Nanobody design against a RelE/ParE family toxin

A phenylalanine on a strand was the only aromatic residue in this site on a bacterial type II toxin-antitoxin system RelE/ParE family toxin. Beside it lay a helical surface of mixed polar and aliphatic side chains. All structures and binding effects described here were computed, and none was measured in an experiment.

Target sequence: MVGPGYEVEFRPEAQRDLAAQDKRVAQLVIDRIRWLAEHFDEIRPEPLRGRAWRGVFKLRAGAYRVLYTVSRERRIVSVHRVGHRKDIYRAG

Starting nanobody (VHH): QVQLQESGGGLVQAGGSLRLSCAASGSTLSDYSVGWYRQAPGKQRELVAVIIYNLKLYADSVKGRFTISRDNAKNTVYLQMDSLRPEDTAVYYCNANEYGSPDLDYWGQGTQVTVSS

Backbone model:
Amino acid sequence: MVGPGYEVEFRPEAQRDLAAQDKRVAQLVIDRIRWLAEHFDEIRPEPLRGRAWRGVFKLRAGAYRVLYTVSRERRIVSVHRVGHRKDIYRAG
Amino acid sequence: QVQLQESGGGLVQAGGSLRLSCAASGSTLSDYSVGWYRQAPGKQRELVAVIIYNLKLYADSVKGRFTISRDNAKNTVYLQMDSLRPEDTAVYYCNANEYGSPDLDYWGQGTQVTVSS
Repeated sequence: MVGPGYEVEFRPEAQRDLAAQDKRVAQLVIDRIRWLAEHFDEIRPEPLRGRAWRGVFKLRAGAYRVLYTVSRERRIVSVHRVGHRKDIYRAG
Repeated sequence: QVQLQESGGGLVQAGGSLRLSCAASGSTLSDYSVGWYRQAPGKQRELVAVIIYNLKLYADSVKGRFTISRDNAKNTVYLQMDSLRPEDTAVYYCNANEYGSPDLDYWGQGTQVTVSS
């Protein structure tokens, strides 16, 4: 049984990242984020490796990645960045 | 380049409703993400709501009371504000960022919303 989903918030940089994508990519990514938030209690988040990324998780959306954090207490998924897997781990 | 004109502000009693309009000219607003921001005296401008493609986002303080919508035929984005509170008093601004070039943003001049108790 699917429980109540998580709320999604987008940090300003993630909003800019989404607006930079063409429509098809943006829709794919948005749909994956909504799925993640709706089913968060049922999945095992994939953490990023490395000390600089502690507490940050990734979600795959085709060739694209979504970097996020989560507050289980507030039931919020906070999206930090969206981008192509080749680009997203570089400091912007 | 797009020009934005907000309208629909005014004085309203607490618990009342207003609908703000952001009408665009010079470009097709469907090519932009569009947001509503507000600034109360002595405060920083804050995001109220934004529409990015099919995604609608709201500040926590307005969830359940405000609704953003887009009418592409009228080249206009709306903010429906229900159950207004005195703390919603602010100048409301429309902002548009062109998809694919998000560093290019455009702002309207703002419309005053005043909610009296």

Numbering runs sequentially along each chain and follows no antibody scheme. At the start, the binder's CDR2 lay against target Phe10, Gln15 and the stretch from Gln21 to Arg34, while CDR3 met target Arg16, Ala19 and Ala20. At each step a script made replacements in the incumbent, the best binder so far, and the variant was compared with it.

Step 1 was I52M/Y99L. Binder Ile52 in CDR2 had rested on target Gln15, and Tyr99 in CDR3 on target Ala19. Predicted affinity stayed about level, and the starting design remained the incumbent. The variant could not be placed with confidence, so it was unclear what either new side chain touched.

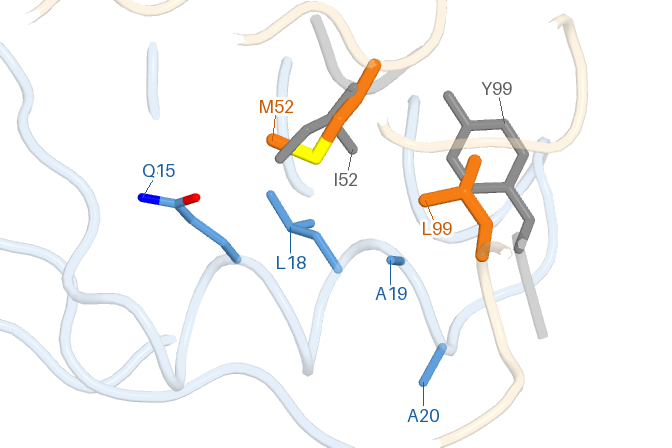
I52M/Y99L overlaid on the earlier pose, with old side chains gray, new ones orange and target Gln15, Leu18, Ala19 and Ala20 blue. Each close-up shows one of several predicted models, with close polar atoms joined by dashes; a bond that most other predictions lack is treated as absent in the text.

Step 2 made Y53T/G100D. Binder Tyr53 had lain against target Lys23 and Ala26 and hydrogen-bonded to the Gln21 backbone, while binder Gly100 had a main-chain hydrogen bond with target Ala19. Computed binding went down. No reliable pose emerged; threonine may have been too short to replace the ring, or aspartate may have disturbed the close backbone approach.

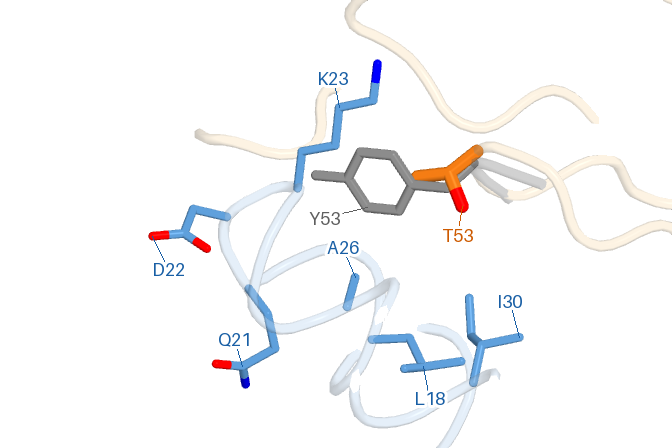
Y53T overlaid on the earlier pose near target Gln21, Lys23, Ala26 and Ile30.

In step 3, K56F replaced a CDR2 lysine that had no lasting contact with the target. Predicted affinity rose, and the variant became the incumbent. The phenylalanine made no lasting contact either, but binder Ile52 now reached target Ala19. The benefit was probably indirect, perhaps through the way the loop settled.

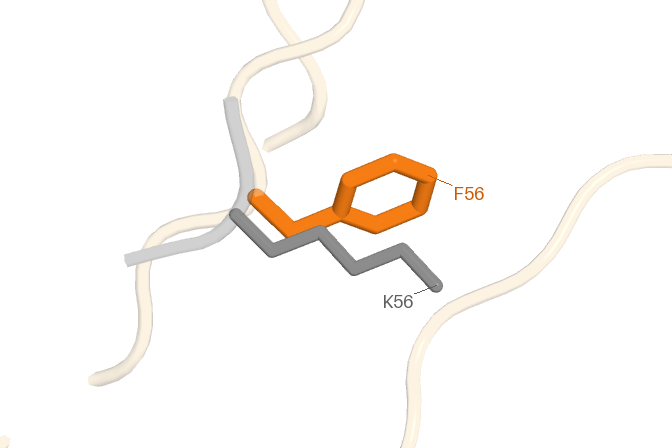
K56F, with no target residue near enough to draw.

Step 4 tried S33T in CDR1, where the serine had no consistent partner on the target. Computed binding went down sharply, and the pose became uncertain. Threonine adds only a methyl group, so space or backbone geometry may have been restrictive here, though the contacts did not show why.

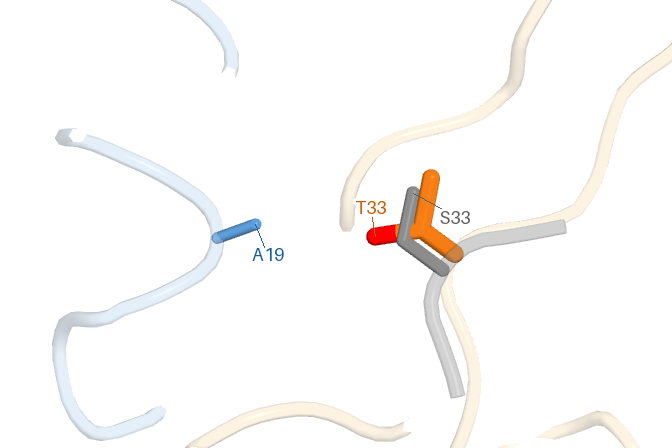
S33T beside target Ala19.

Step 5 combined S33T/Y58I. Neither binder Ser33 nor Tyr58 in CDR2 had held a stable contact. Predicted affinity fell steeply, with no dependable pose. Since S33T alone had done similar damage, this revealed little about the isoleucine.

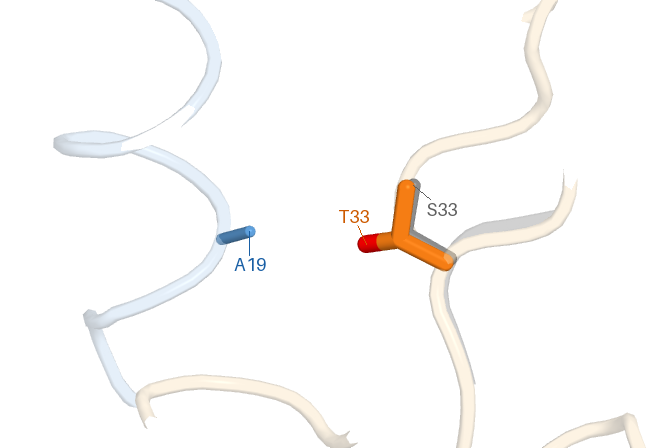
S33T overlaid on the earlier pose near target Ala19.

Step 6 paired Y58I/D105E, in CDR2 and CDR3, where neither old side chain had consistently engaged the target. The result was a large fall in predicted affinity. The variant's placement was unresolved, and the contacts offered no explanation.

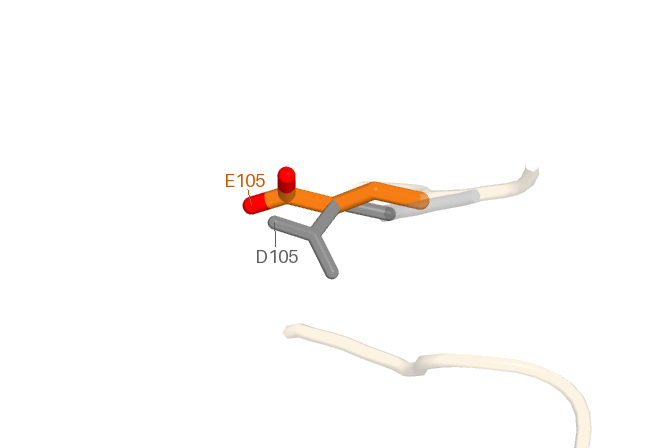
D105E overlaid on the earlier pose, with no target residue in drawing range.

Step 7 was L57G/Y58I. Binder Leu57 had sat against target Phe10 and Gln15, while Tyr58 had no regular partner. Computed binding went up greatly, making this the incumbent.

The nanobody shifted. Its Gly57 only grazed target Val8 and Phe10, but its Ile58 formed a backbone-to-backbone hydrogen bond with Val8. Binder Ser33 now hydrogen-bonded to target Gln15 through both backbone and side chain, and framework Tyr37 met target Pro12. In exchange, binder Ile52 left target Gln15 and Ala19, and Tyr53 lost its bond to the target's Gln21 backbone. Removing the leucine plausibly let the binder's main chain approach the target strand. That would fit the poor showing of both Y58I variants that retained Leu57, although L57G was never tested alone.

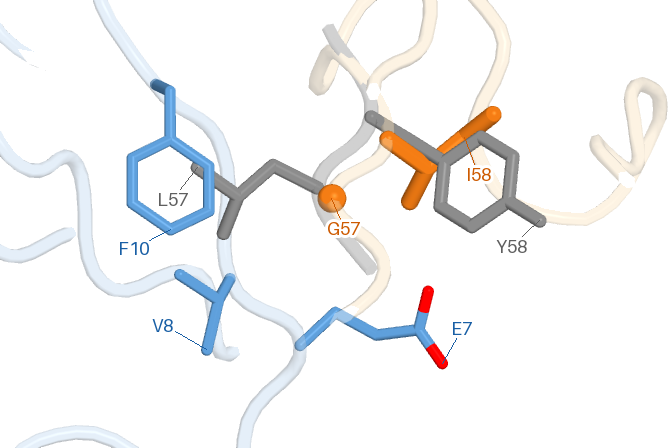
L57G/Y58I with the old binder overlaid on the new pose, beside target Glu7, Val8 and Phe10.

Step 8 introduced Y53W/A59Y into CDR2. Binder Tyr53 had covered target Lys23, Ala26 and Ile30, and Ala59 had brushed target Glu9. Predicted affinity fell heavily. Trp53 lay on target Gln27 and Ile30, and Tyr59 lay on target Glu9 and Phe10, hydrogen-bonding to the latter's backbone. However, the pose moved, breaking binder Ser33's bonds to target Gln15 and Tyr37's contact with target Pro12. The larger rings apparently gained local contacts at the expense of the overall fit.

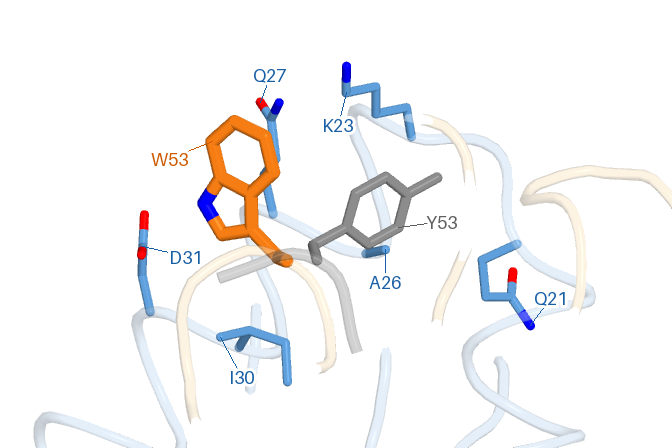
Y53W among target Lys23, Ala26, Gln27 and Ile30.

Step 9 made Y53P/N54S. Binder Tyr53 had the same helical partners, and Asn54 had hydrogen-bonded to target Arg34 through backbone and side chain. Computed binding dropped a long way, and no trustworthy pose was found. Proline removes the ring and constrains the loop, while serine has less reach than asparagine; either could have been responsible.

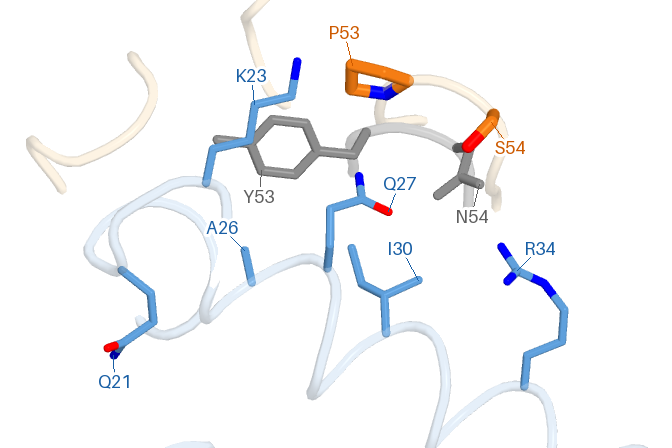
Y53P/N54S overlaid on the earlier pose near target Lys23, Ala26, Ile30 and Arg34.

Step 10 changed CDR3 with P102D/D105E. Binder Pro102 had rested on target Ala20, and Asp105 had no persistent contact. Predicted affinity rose, and the variant took over as incumbent. Asp102 only skimmed target Ala20, and Glu105 just reached target Arg16. Extra negative charge and a longer acidic side chain may have suited the neighborhood of that arginine, but no new salt bridge appeared, and the two effects could not be separated.

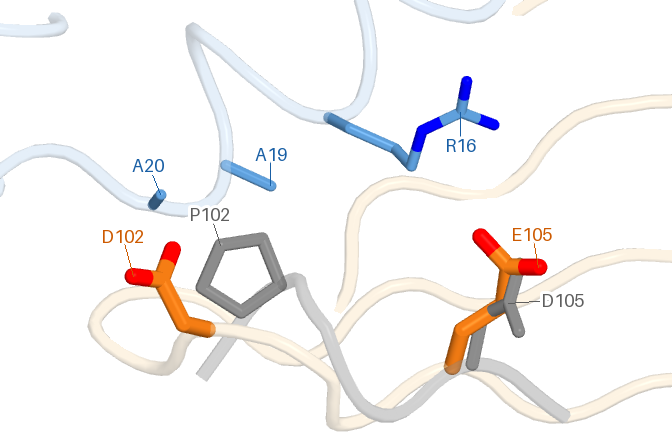
P102D/D105E near target Arg16, Ala19 and Ala20.

Step 11 tested V50L/I52V in CDR2. Binder Val50 had contacted target Phe10 and Gln15, and Ile52 had nestled against target Phe10, Leu18 and Ile30. Computed binding went down severely, leaving the pose in doubt. Both replacements were conservative, which suggested that the packing around Phe10 depended on shape as well as hydrophobicity.

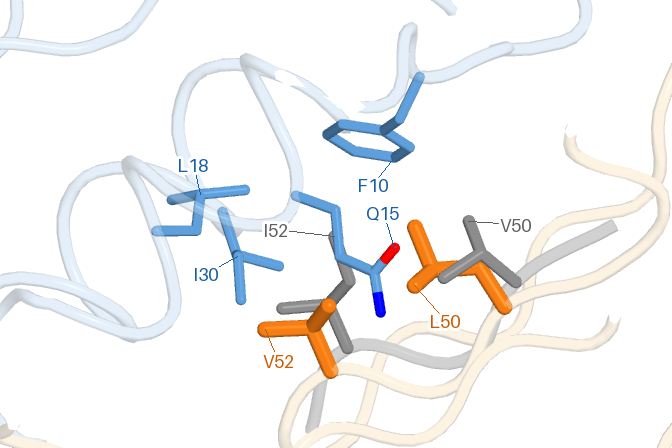
V50L/I52V beside target Phe10, Gln15, Leu18 and Ile30.

Step 12 was N54E/N97S. Binder Asn54 had hydrogen-bonded to target Gln27 and Arg34, and Asn97 in CDR3 had lightly touched target Gln15, Arg16 and Ala19. Predicted affinity fell substantially. Glu54 kept only the backbone bond to Arg34 and formed no salt bridge, Ser97 no longer reached Arg16, and binder Ser33 lost its backbone bond to Gln15. A short amide that can both donate and accept hydrogen bonds may have suited position 54 better than a longer acid, though N97S could have contributed.

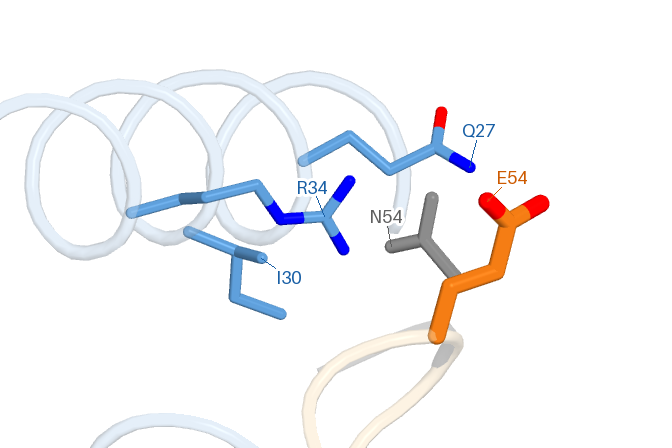
N54E near target Gln27, Ile30 and Arg34.

In step 13, V34T/Y99H altered CDR1 Val34, which had grazed target Gln15, and CDR3 Tyr99, which had leaned on target Ala19. A steep fall in predicted affinity followed. Thr34 still grazed Gln15, while His99 only brushed Ala19 and Gln21. Binder Gly100 gained a main-chain bond with target Gln21, but Ser33 again lost its backbone bond to Gln15. Looser cover over Ala19 or a disturbance next to Ser33 could explain the result.

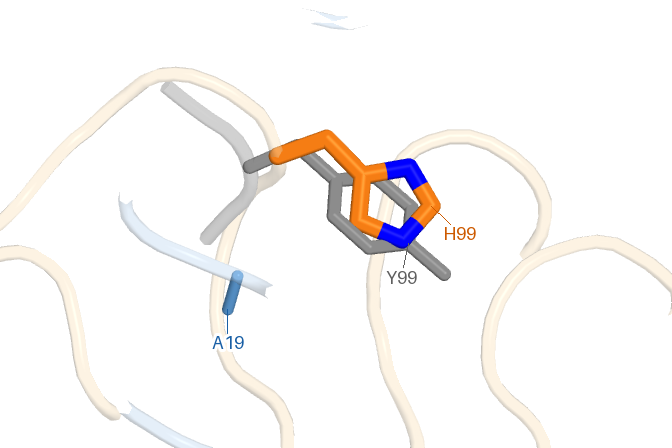
Y99H beside target Ala19.

Step 14 made I52P/A59L. Binder Ile52 had lain against target Phe10, Leu18 and Ile30, with Ala59 at the fringe of target Glu9 and Ile76. Computed binding went far down, and the variant had no convincing pose. Proline probably could not fill the isoleucine's place, and leucine may have crowded position 59.

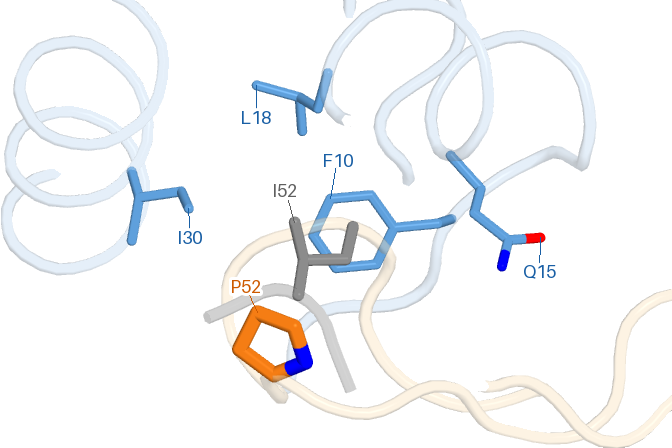
I52P overlaid on the earlier pose near target Phe10, Gln15, Leu18 and Ile30.

Step 15 tried Y53F/F56D. Binder Tyr53 had spanned target Lys23, Ala26 and Ile30, while Phe56 had made glancing contact with target Val8. Predicted affinity fell sharply. Phe53 kept the tyrosine's partners and added Gln27, and Asp56 still grazed Val8. Elsewhere, binder Ile52 left target Leu18, and the backbone bonds from binder Ser33 to target Gln15 and from Asn54 to target Arg34 disappeared. Given the earlier gain from K56F, a charge at 56 may have unsettled CDR2, but the missing hydroxyl could not be excluded.

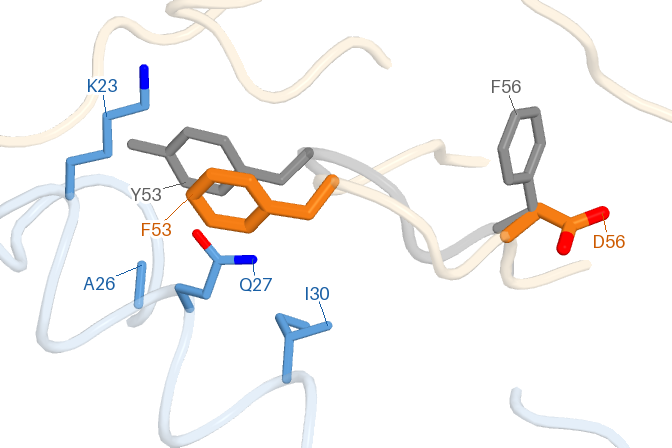
Y53F/F56D near target Lys23, Ala26, Gln27 and Ile30.

Step 16 was L55P, at a CDR2 leucine that had pressed against target Phe10, Ile30 and Ile33. Computed binding went down by a wide margin, with no settled pose. Proline likely gave up hydrophobic reach and may also have bent the loop.

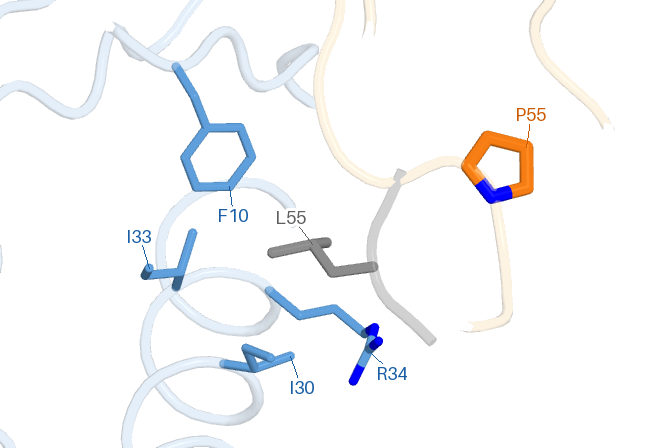
L55P overlaid on the earlier pose near target Phe10, Ile30, Ile33 and Arg34.

Step 17 made L55R at the same leucine, again facing target Phe10, Ile30 and Ile33. Predicted affinity suffered a large fall, and the placement was unreliable. Arginine would bring a positive charge to a nonpolar patch near target Arg34. Together with the proline result, this suggested a need for a leucine-like side chain.

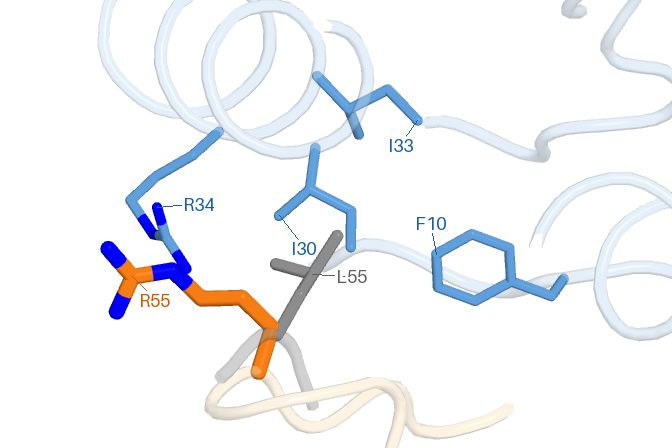
L55R overlaid on the earlier pose near target Phe10, Ile30, Ile33 and Arg34.

Step 18 combined I52F/E105D. Binder Ile52 had fitted against target Phe10, Leu18 and Ile30, and Glu105 had just reached target Arg16. Computed binding dropped markedly, without a credible pose. The ring may have been too bulky for the space, although the shorter acid could also have mattered.

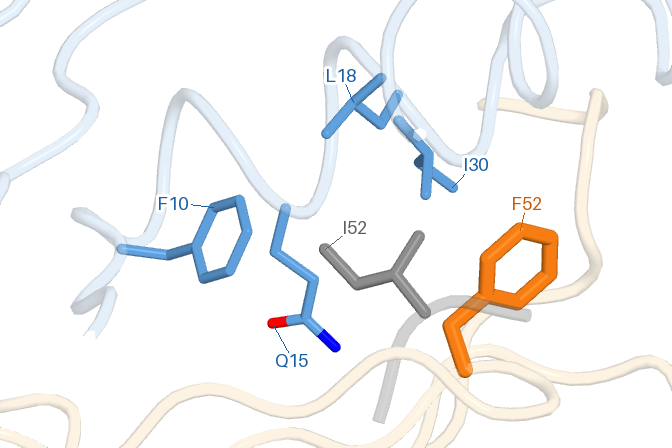
I52F overlaid on the earlier pose near target Phe10, Gln15, Leu18 and Ile30.

The best design was the incumbent from step 10, carrying K56F/L57G/Y58I/P102D/D105E. Its predicted affinity was far above that of the start, and its interface was modelled with confidence.

Final nanobody: QVQLQESGGGLVQAGGSLRLSCAASGSTLSDYSVGWYRQAPGKQRELVAVIIYNLFGIADSVKGRFTISRDNAKNTVYLQMDSLRPEDTAVYYCNANEYGSDDLEYWGQGTQVTVSS

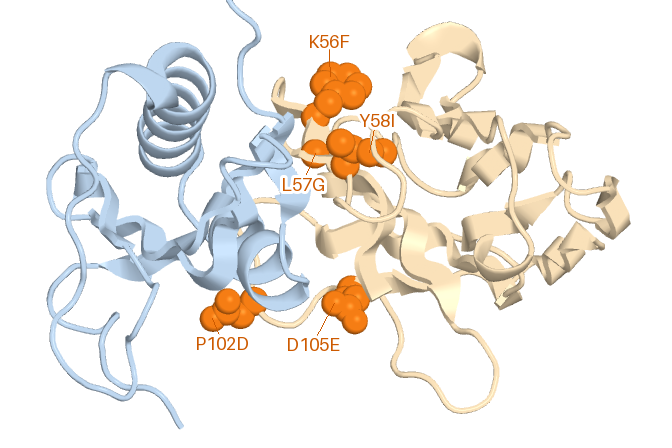
The final complex, with the target pale blue, the binder pale orange and side chains that differ from the start as orange spheres.

The predictions favored closely fitted aliphatic side chains around target Phe10, supplied by binder Leu47, Val50, Ile52 and Leu55, with the last two extending to target Ile30. They favored glycine at 57 together with isoleucine at 58, whose backbone paired with target Val8. Target Gln15 was the polar anchor, hydrogen-bonded by binder Ser33, Tyr37 and Asn95; every variant that lost the Ser33 backbone bond had much lower predicted affinity.

Around this core, the preferred design kept binder Tyr53 on the helix, Asn54 bonded to target Gln27 and Arg34, and Tyr99 and Gly100 at target Ala19. Phenylalanine at 56 and the acidic pair at 102 and 105 helped with little direct contact. Framework Asp60 formed a salt bridge with target Arg74, and Lys63 bonded to the nearby target backbone, though neither was varied. The predictions argued against threonine at 33 and proline or arginine at 55 and, less directly because those replacements came in pairs, against resizing 50 and 52, putting proline at 52 or 53, or adding bulk at 53 and 59.